# Designing a minibinder against a Caproicibacter CdiI protein

The target is a CdiI immunity protein domain-containing protein from Caproicibacter, and the sequence used may be just one domain of it. Its site spans helices and loops, mixing acidic and small polar side chains with exposed hydrophobic ones.

Target sequence: MRTLSEKAYLSMFYVIDAYYSVHPTDSVGSLLSDLSPFIFKDSISADPAAYDDFCDCFAKTAKGREVDDVDVGYQAAKSFLQFYNDEFGFELENLIRDFSYEDYKKAYHSLK

Starting binder, 78 residues: SEREELIAALTEKFLQAVKDGREFLKNNPKATKKERAKKFQPVKLYMWLLERTAGGEAKELFEEHREVLKLSFGGRYQ

All structures and outcomes here are computed rather than measured, so every effect on binding is a prediction. Each variant makes one substitution in the binder and is compared with the incumbent, the best design so far.

## R52F

Binder Arg52, in helix 2, forms a salt bridge with target Asp17 and lies against Tyr20. Can phenylalanine take its place?

Predicted binding is weaker, and the variant has no reliable placement on the target. A ring might still meet Tyr20, but it cannot pair with Asp17, which probably explains the loss.

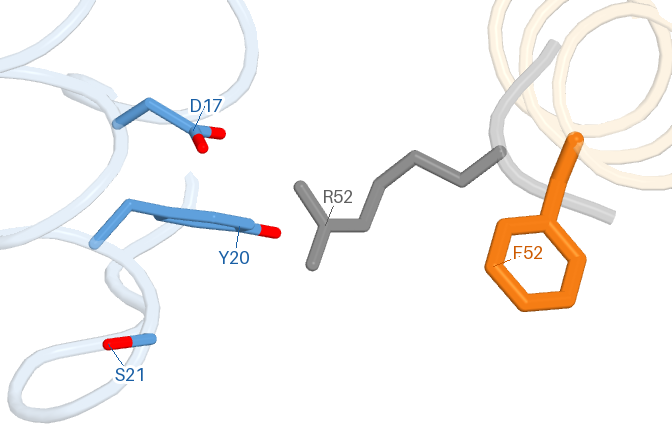
R52F beside target Asp17, Tyr20 and Ser21, with the old side chain gray, the new one orange and target residues blue. The close-ups each come from a single predicted structure, whose polar contacts are dashed; some don't hold up in repeat predictions, and the text doesn't count them.

## R76L

In the binder's C-terminal loop, Arg76 pairs with target Asp53 and Asp56 and touches Phe88. How does leucine fare there?

It is inferior by the score, and the binding arrangement becomes uncertain. Leucine gives up the salt bridges and offers no polar group in return, a likely drawback on this acidic surface.

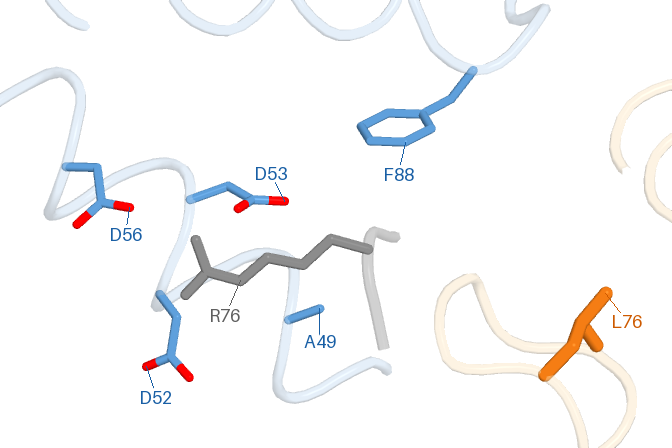
R76L, laid onto the earlier design's pose, with target Asp52, Asp53, Asp56 and Phe88.

## M47T

Binder Met47 reaches from helix 2 to target Ser33 and Ile39. What happens with threonine?

The substitution is expected to reduce affinity, and no dependable complex emerges. Threonine may be too short to reach Ile39, and its branched side chain is less suited to a helix.

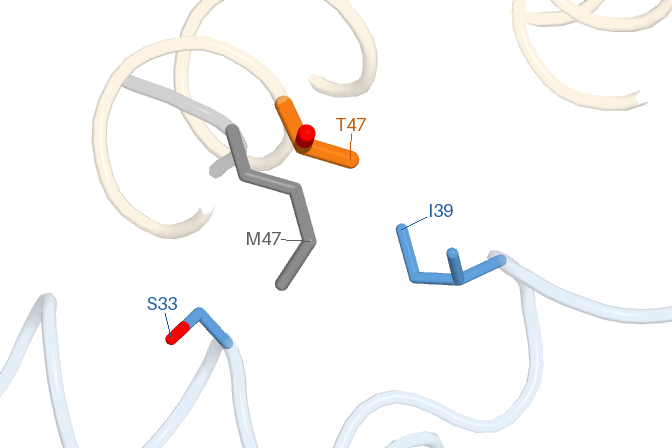
M47T with target Ser33 and Ile39.

## K34N

Binder Lys34, in helix 2, has no consistent contact with the target. Does asparagine make a difference?

Predicted binding is essentially unchanged, so Lys34 stays. Asparagine makes no lasting contact either, as fits a position outside the interface. Binder Tyr77 loses touch with target Pro48 at no evident cost.

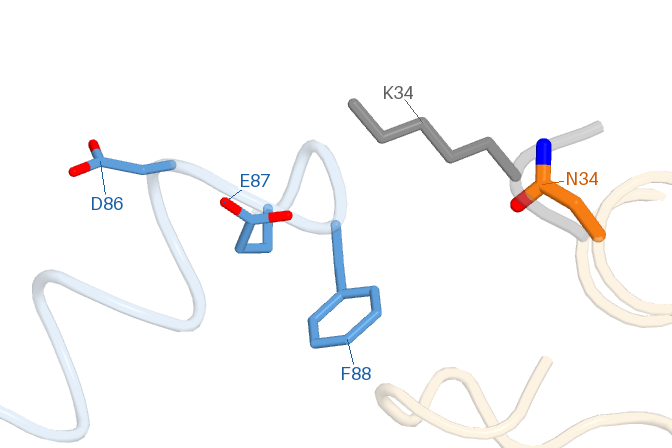
K34N with target Asp86, Glu87 and Phe88.

## R66S

From helix 3, binder Arg66 rests against target Phe40 and forms a salt bridge with Asp42. What does serine do here?

The result is a predicted loss, with the binder's position left in doubt. Serine has neither the length to cover the ring nor the charge to pair with the aspartate, and either could matter.

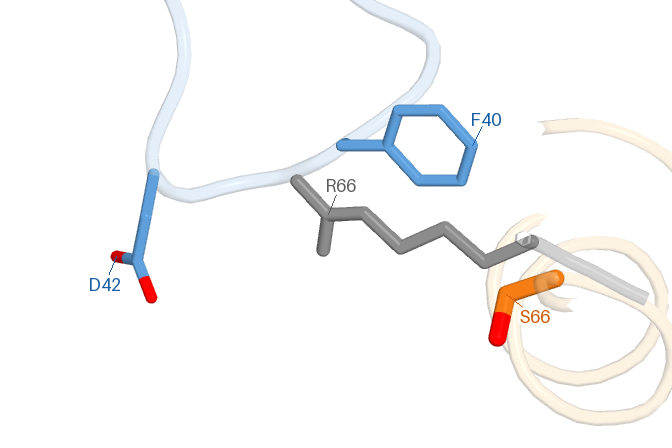
R66S with target Phe40 and Asp42.

## L10A

Binder Leu10 sits in helix 1 and does not regularly touch the target. What follows from trimming it to alanine?

The two designs score about level, and the incumbent is kept. Ala10 also stays clear of the target. Binder Trp48 loses its contact with target Phe13, which suggests that this contact is dispensable.

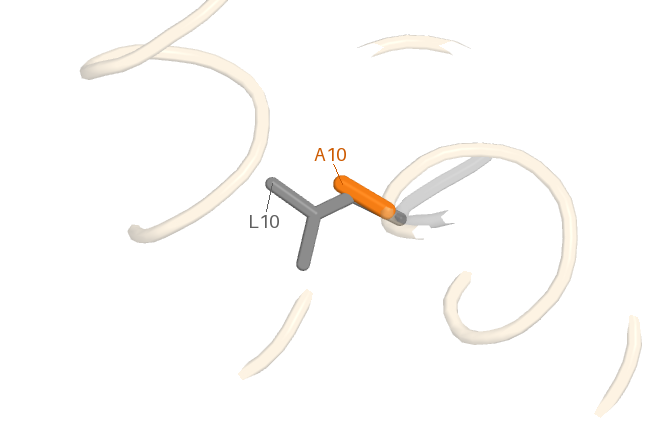
L10A, with the old binder laid onto the new pose and no target residue close enough to draw.

## K44E

Binder Lys44, in helix 2, lies along target Ser30 and Ser33, hydrogen-bonds to Ser30 and forms a salt bridge with Asp34. What if its charge is reversed?

Predicted binding is weaker, and the modeled arrangement is unreliable. Glutamate would put a negative charge beside Asp34, probably turning attraction into repulsion.

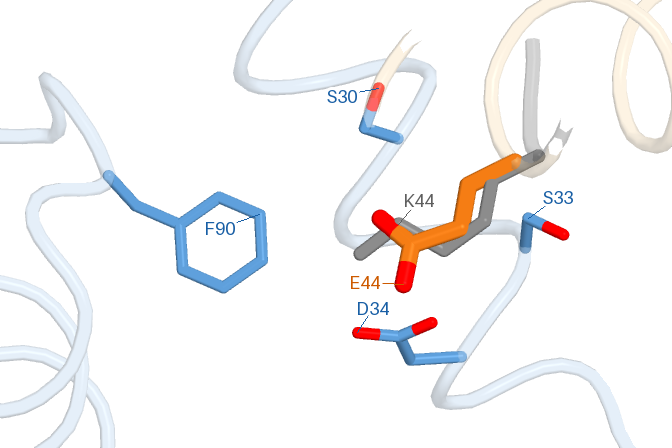
K44E with target Ser30, Ser33, Asp34 and Phe90.

## F73N

Phe73, in the binder's C-terminal loop, nestles among target Asp34, Phe40, Ala46 and Asp47. How does a small amide compare?

Expected affinity is about the same, and Phe73 is retained. Asn73 hydrogen-bonds to target Asp47. Binder Lys44 trades its hydrogen bond to Ser30 for a backbone one to target Ser33, and binder Leu45 meets target Asp26, while binder Gly74 loses its backbone bond to Asp34. The new contacts may roughly offset the lost ones.

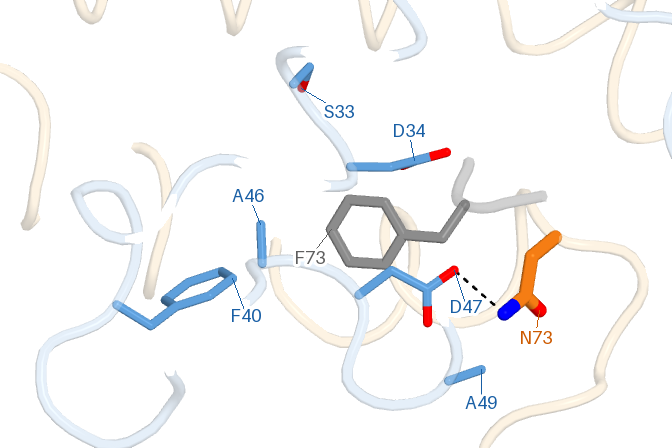
F73N with target Asp34, Phe40, Ala46 and Asp47.

## E51K

Binder Glu51, in helix 2, leans on target Phe38 and Ile39. Will lysine serve there?

The variant is inferior by the score and cannot be placed with confidence. Glu51 has no salt bridge with the target to lose, so the contacts do not explain this. Extra positive charge near binder Arg52 is one possible cause.

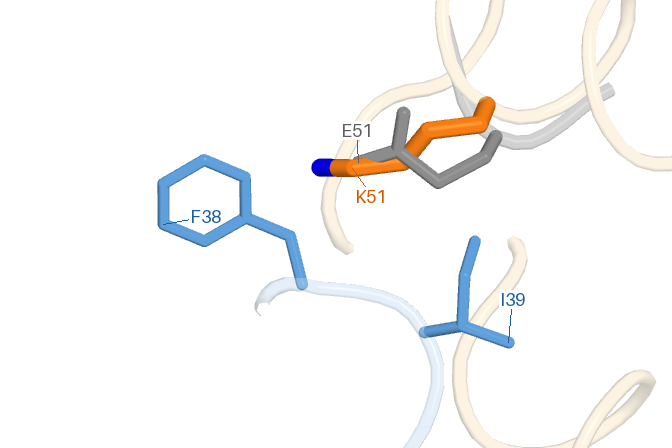
E51K with target Phe38 and Ile39.

## F62I

Binder Phe62, in helix 3, contacts target Ile39. Does it matter whether this hydrophobic residue is aromatic?

There is no clear predicted gain or loss, so the incumbent stands. Ile62 only grazes target Ile39 and Phe40. Binder Leu45 gains contact with target Gly29, and binder Lys59 hydrogen-bonds to the backbone of target Phe38. Meanwhile, binder Met47 and Phe73 lose touch with target Ser33 and Asp34, respectively. The interface seems able to adjust around a smaller hydrophobic group.

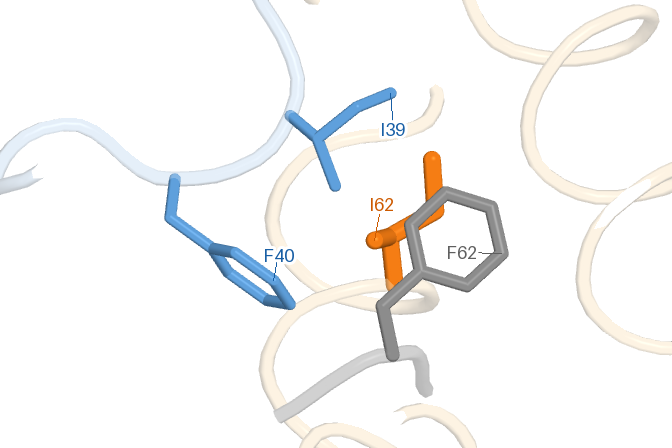
F62I with target Ile39 and Phe40.

## E63F

Binder Glu63, also in helix 3, lies against target Phe40. What comes of offering that ring an aromatic partner?

The substitution is expected to reduce affinity, and the complex is poorly defined. Phenylalanine may be too bulky here, or glutamate may suit the nearby target Lys41 better.

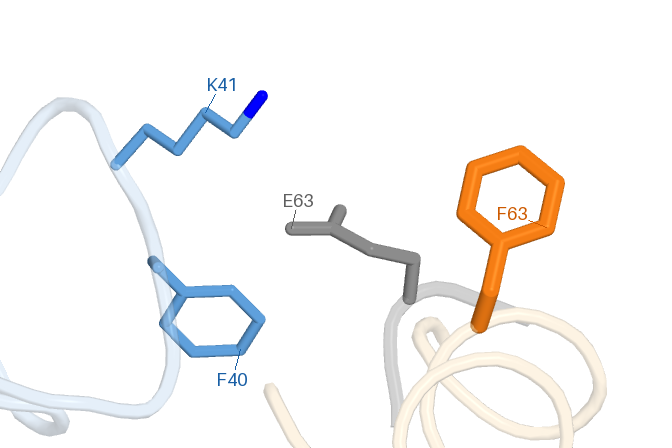
E63F with target Phe40 and Lys41.

## L45F

Binder Leu45, in helix 2, just brushes target Asp26. How does a larger hydrophobic side chain fare?

Predicted binding is stronger, and this variant becomes the incumbent. Phe45 makes no consistent target contact, and binder Trp48 loses target Phe13, so the contacts do not account for the gain. An effect on the binder's own packing is possible.

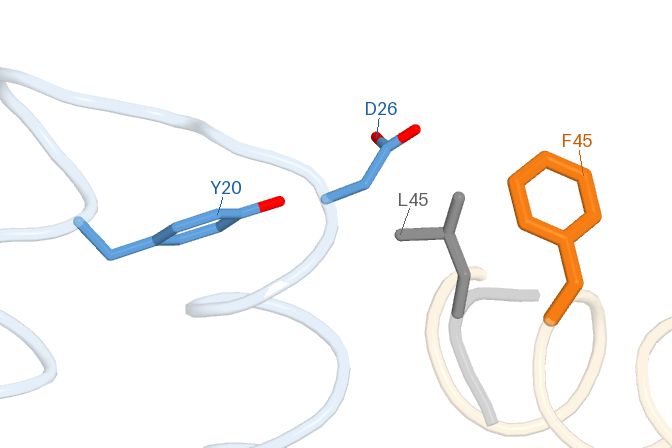
L45F with target Tyr20 and Asp26.

## R76Q

In the new incumbent, binder Arg76 still pairs with target Asp53 and Asp56 and touches Phe88. What does glutamine do in this loop position?

It brings a predicted gain and is carried forward alongside L45F. Gln76 lightly contacts target Ser30, on a different part of the surface. Binder Gly75 loses its backbone bond to target Asp47, and binder Tyr77 leaves target Ala49.

The loop appears to have moved, so the salt bridges are not essential. A polar amide may support the new arrangement in a way leucine cannot, although leucine was tried without Phe45.

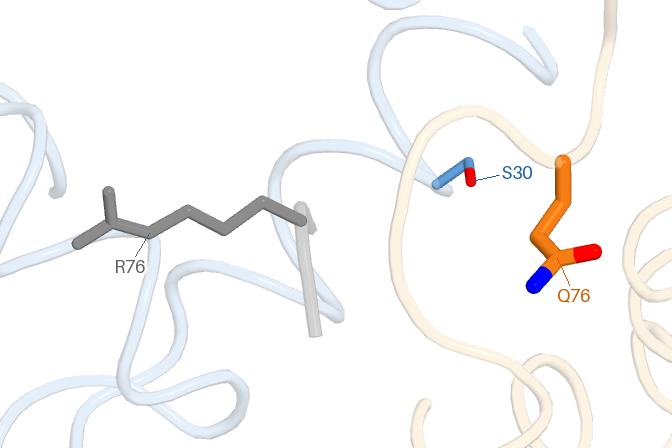
R76Q with target Ser30, the old binder laid onto the new pose.

## K44R

Binder Lys44 keeps its hydrogen bond to target Ser30, its contact with Ser33 and its salt bridge with Asp34. Is arginine interchangeable with it?

Predicted binding is far weaker, with no trustworthy placement. Since both glutamate and arginine lose, charge alone cannot be the requirement. Lysine's compact tip probably fits where the broad guanidinium group does not.

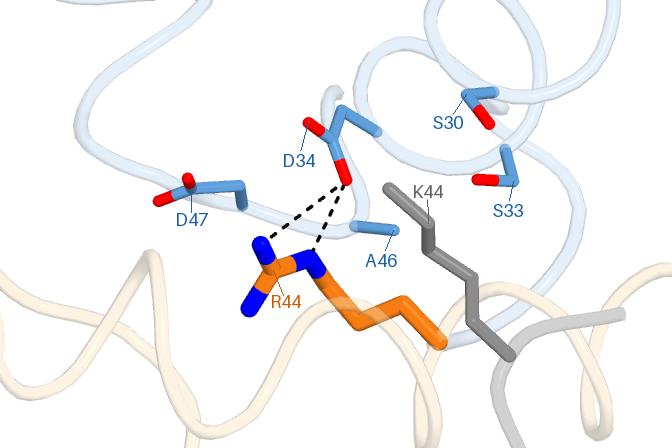
K44R with target Ser30, Ser33 and Asp34.

## F73Q

Binder Phe73 still sits among target Asp34, Phe40, Ala46 and Asp47. How does glutamine compare?

The variant is markedly inferior by the score, and its binding arrangement is unresolved. The longer amide may miss the hydrogen bond that asparagine made. Alternatively, the shifted loop may now depend more on the ring, since asparagine was tried before L45F and R76Q.

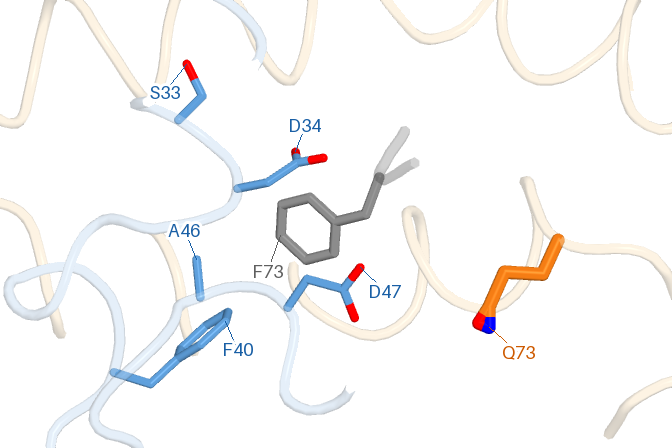
F73Q, laid onto the earlier design's pose, with target Asp34, Phe40, Ala46 and Asp47.

## Y77F

Binder Tyr77, in the same loop, now rests on target Asp26 and Ser30. What is the effect of removing its hydroxyl?

The predicted loss is large, and the binder's position becomes uncertain. Because the ring remains, the hydroxyl is the likely cause, perhaps through hydrogen bonding, though the incumbent shows no consistent bond from it.

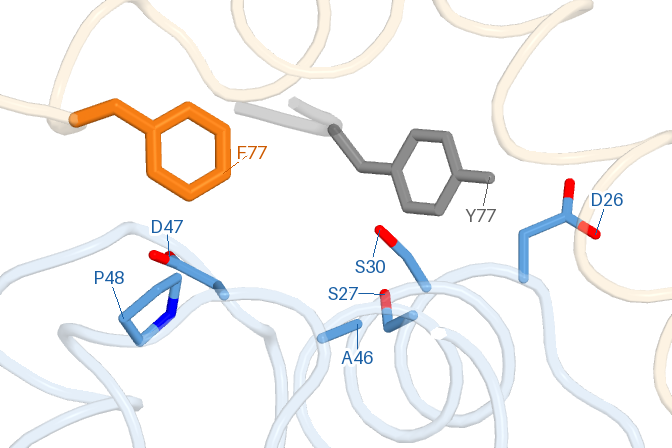
Y77F, laid onto the earlier design's pose, with target Asp26, Ser27 and Ser30.

## Q41R

Binder Gln41, in helix 2, makes only glancing contact with target Ser30. What does arginine do there?

The substitution is expected to enhance affinity and is kept. Arg41 has no lasting target contact, but binder Glu60 gains a salt bridge with target Lys41. The benefit may be indirect, or may reflect general attraction to an acidic target.

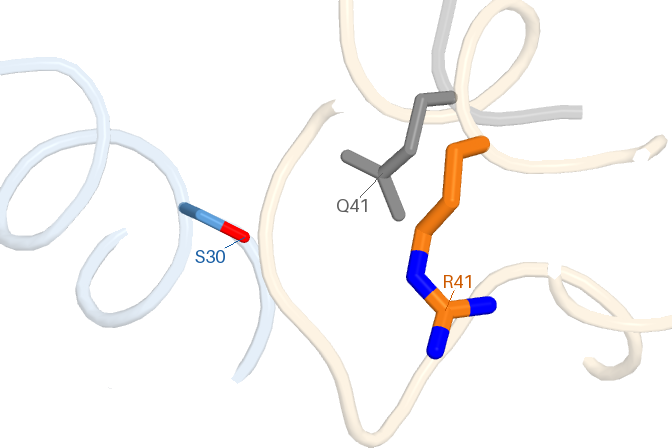
Q41R with target Ser30.

## The resulting design

The overall best carries Q41R+L45F+R76Q. Its predicted binding is far stronger than that of the start, and its interface is modeled with confidence.

Final sequence: SEREELIAALTEKFLQAVKDGREFLKNNPKATKKERAKKFRPVKFYMWLLERTAGGEAKELFEEHREVLKLSFGGQYQ

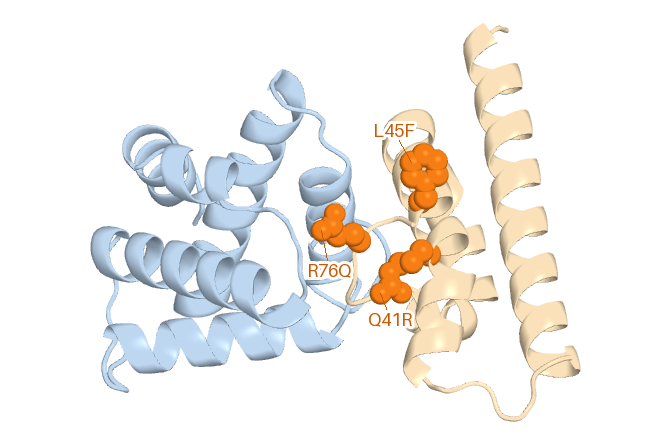
The final complex, with the target pale blue, the binder pale orange and side chains that differ from the start as orange spheres.

## What this target wants from a binder

On binder helix 2, the predictions favor lysine at 44 for target Ser30 and Asp34, a long hydrophobic side chain at 47 for Ile39, glutamate at 51, and arginine at 52 for Asp17. Binder Trp48, never varied, covers target Tyr20, Gly29, Leu32 and Ser33. Arginine at 41 and phenylalanine at 45 are favored despite lacking consistent target contacts.

On helix 3, they favor a hydrophobic residue at 62, glutamate at 63 and arginine at 66, gathered around target Ile39 to Asp42.

In the C-terminal loop, they favor phenylalanine at 73, glutamine at 76 and tyrosine at 77. In the final model, binder Gln76 touches target Ser27 and Phe90 and hydrogen-bonds to the Gly89 backbone. Binder Tyr77 hydrogen-bonds to target Ser33 and the Gly29 backbone, while the backbones of binder Gly74 and Gly75 bond to target Asp34 and Ser30, respectively.

The predictions argue against reversing the charge at 44 or 51, shortening 47 or 66, placing glutamine at 73, and swapping the polar residues at 52, 63 or 76 for hydrophobic ones. Even close substitutes, arginine for Lys44 and phenylalanine for Tyr77, bring large predicted losses.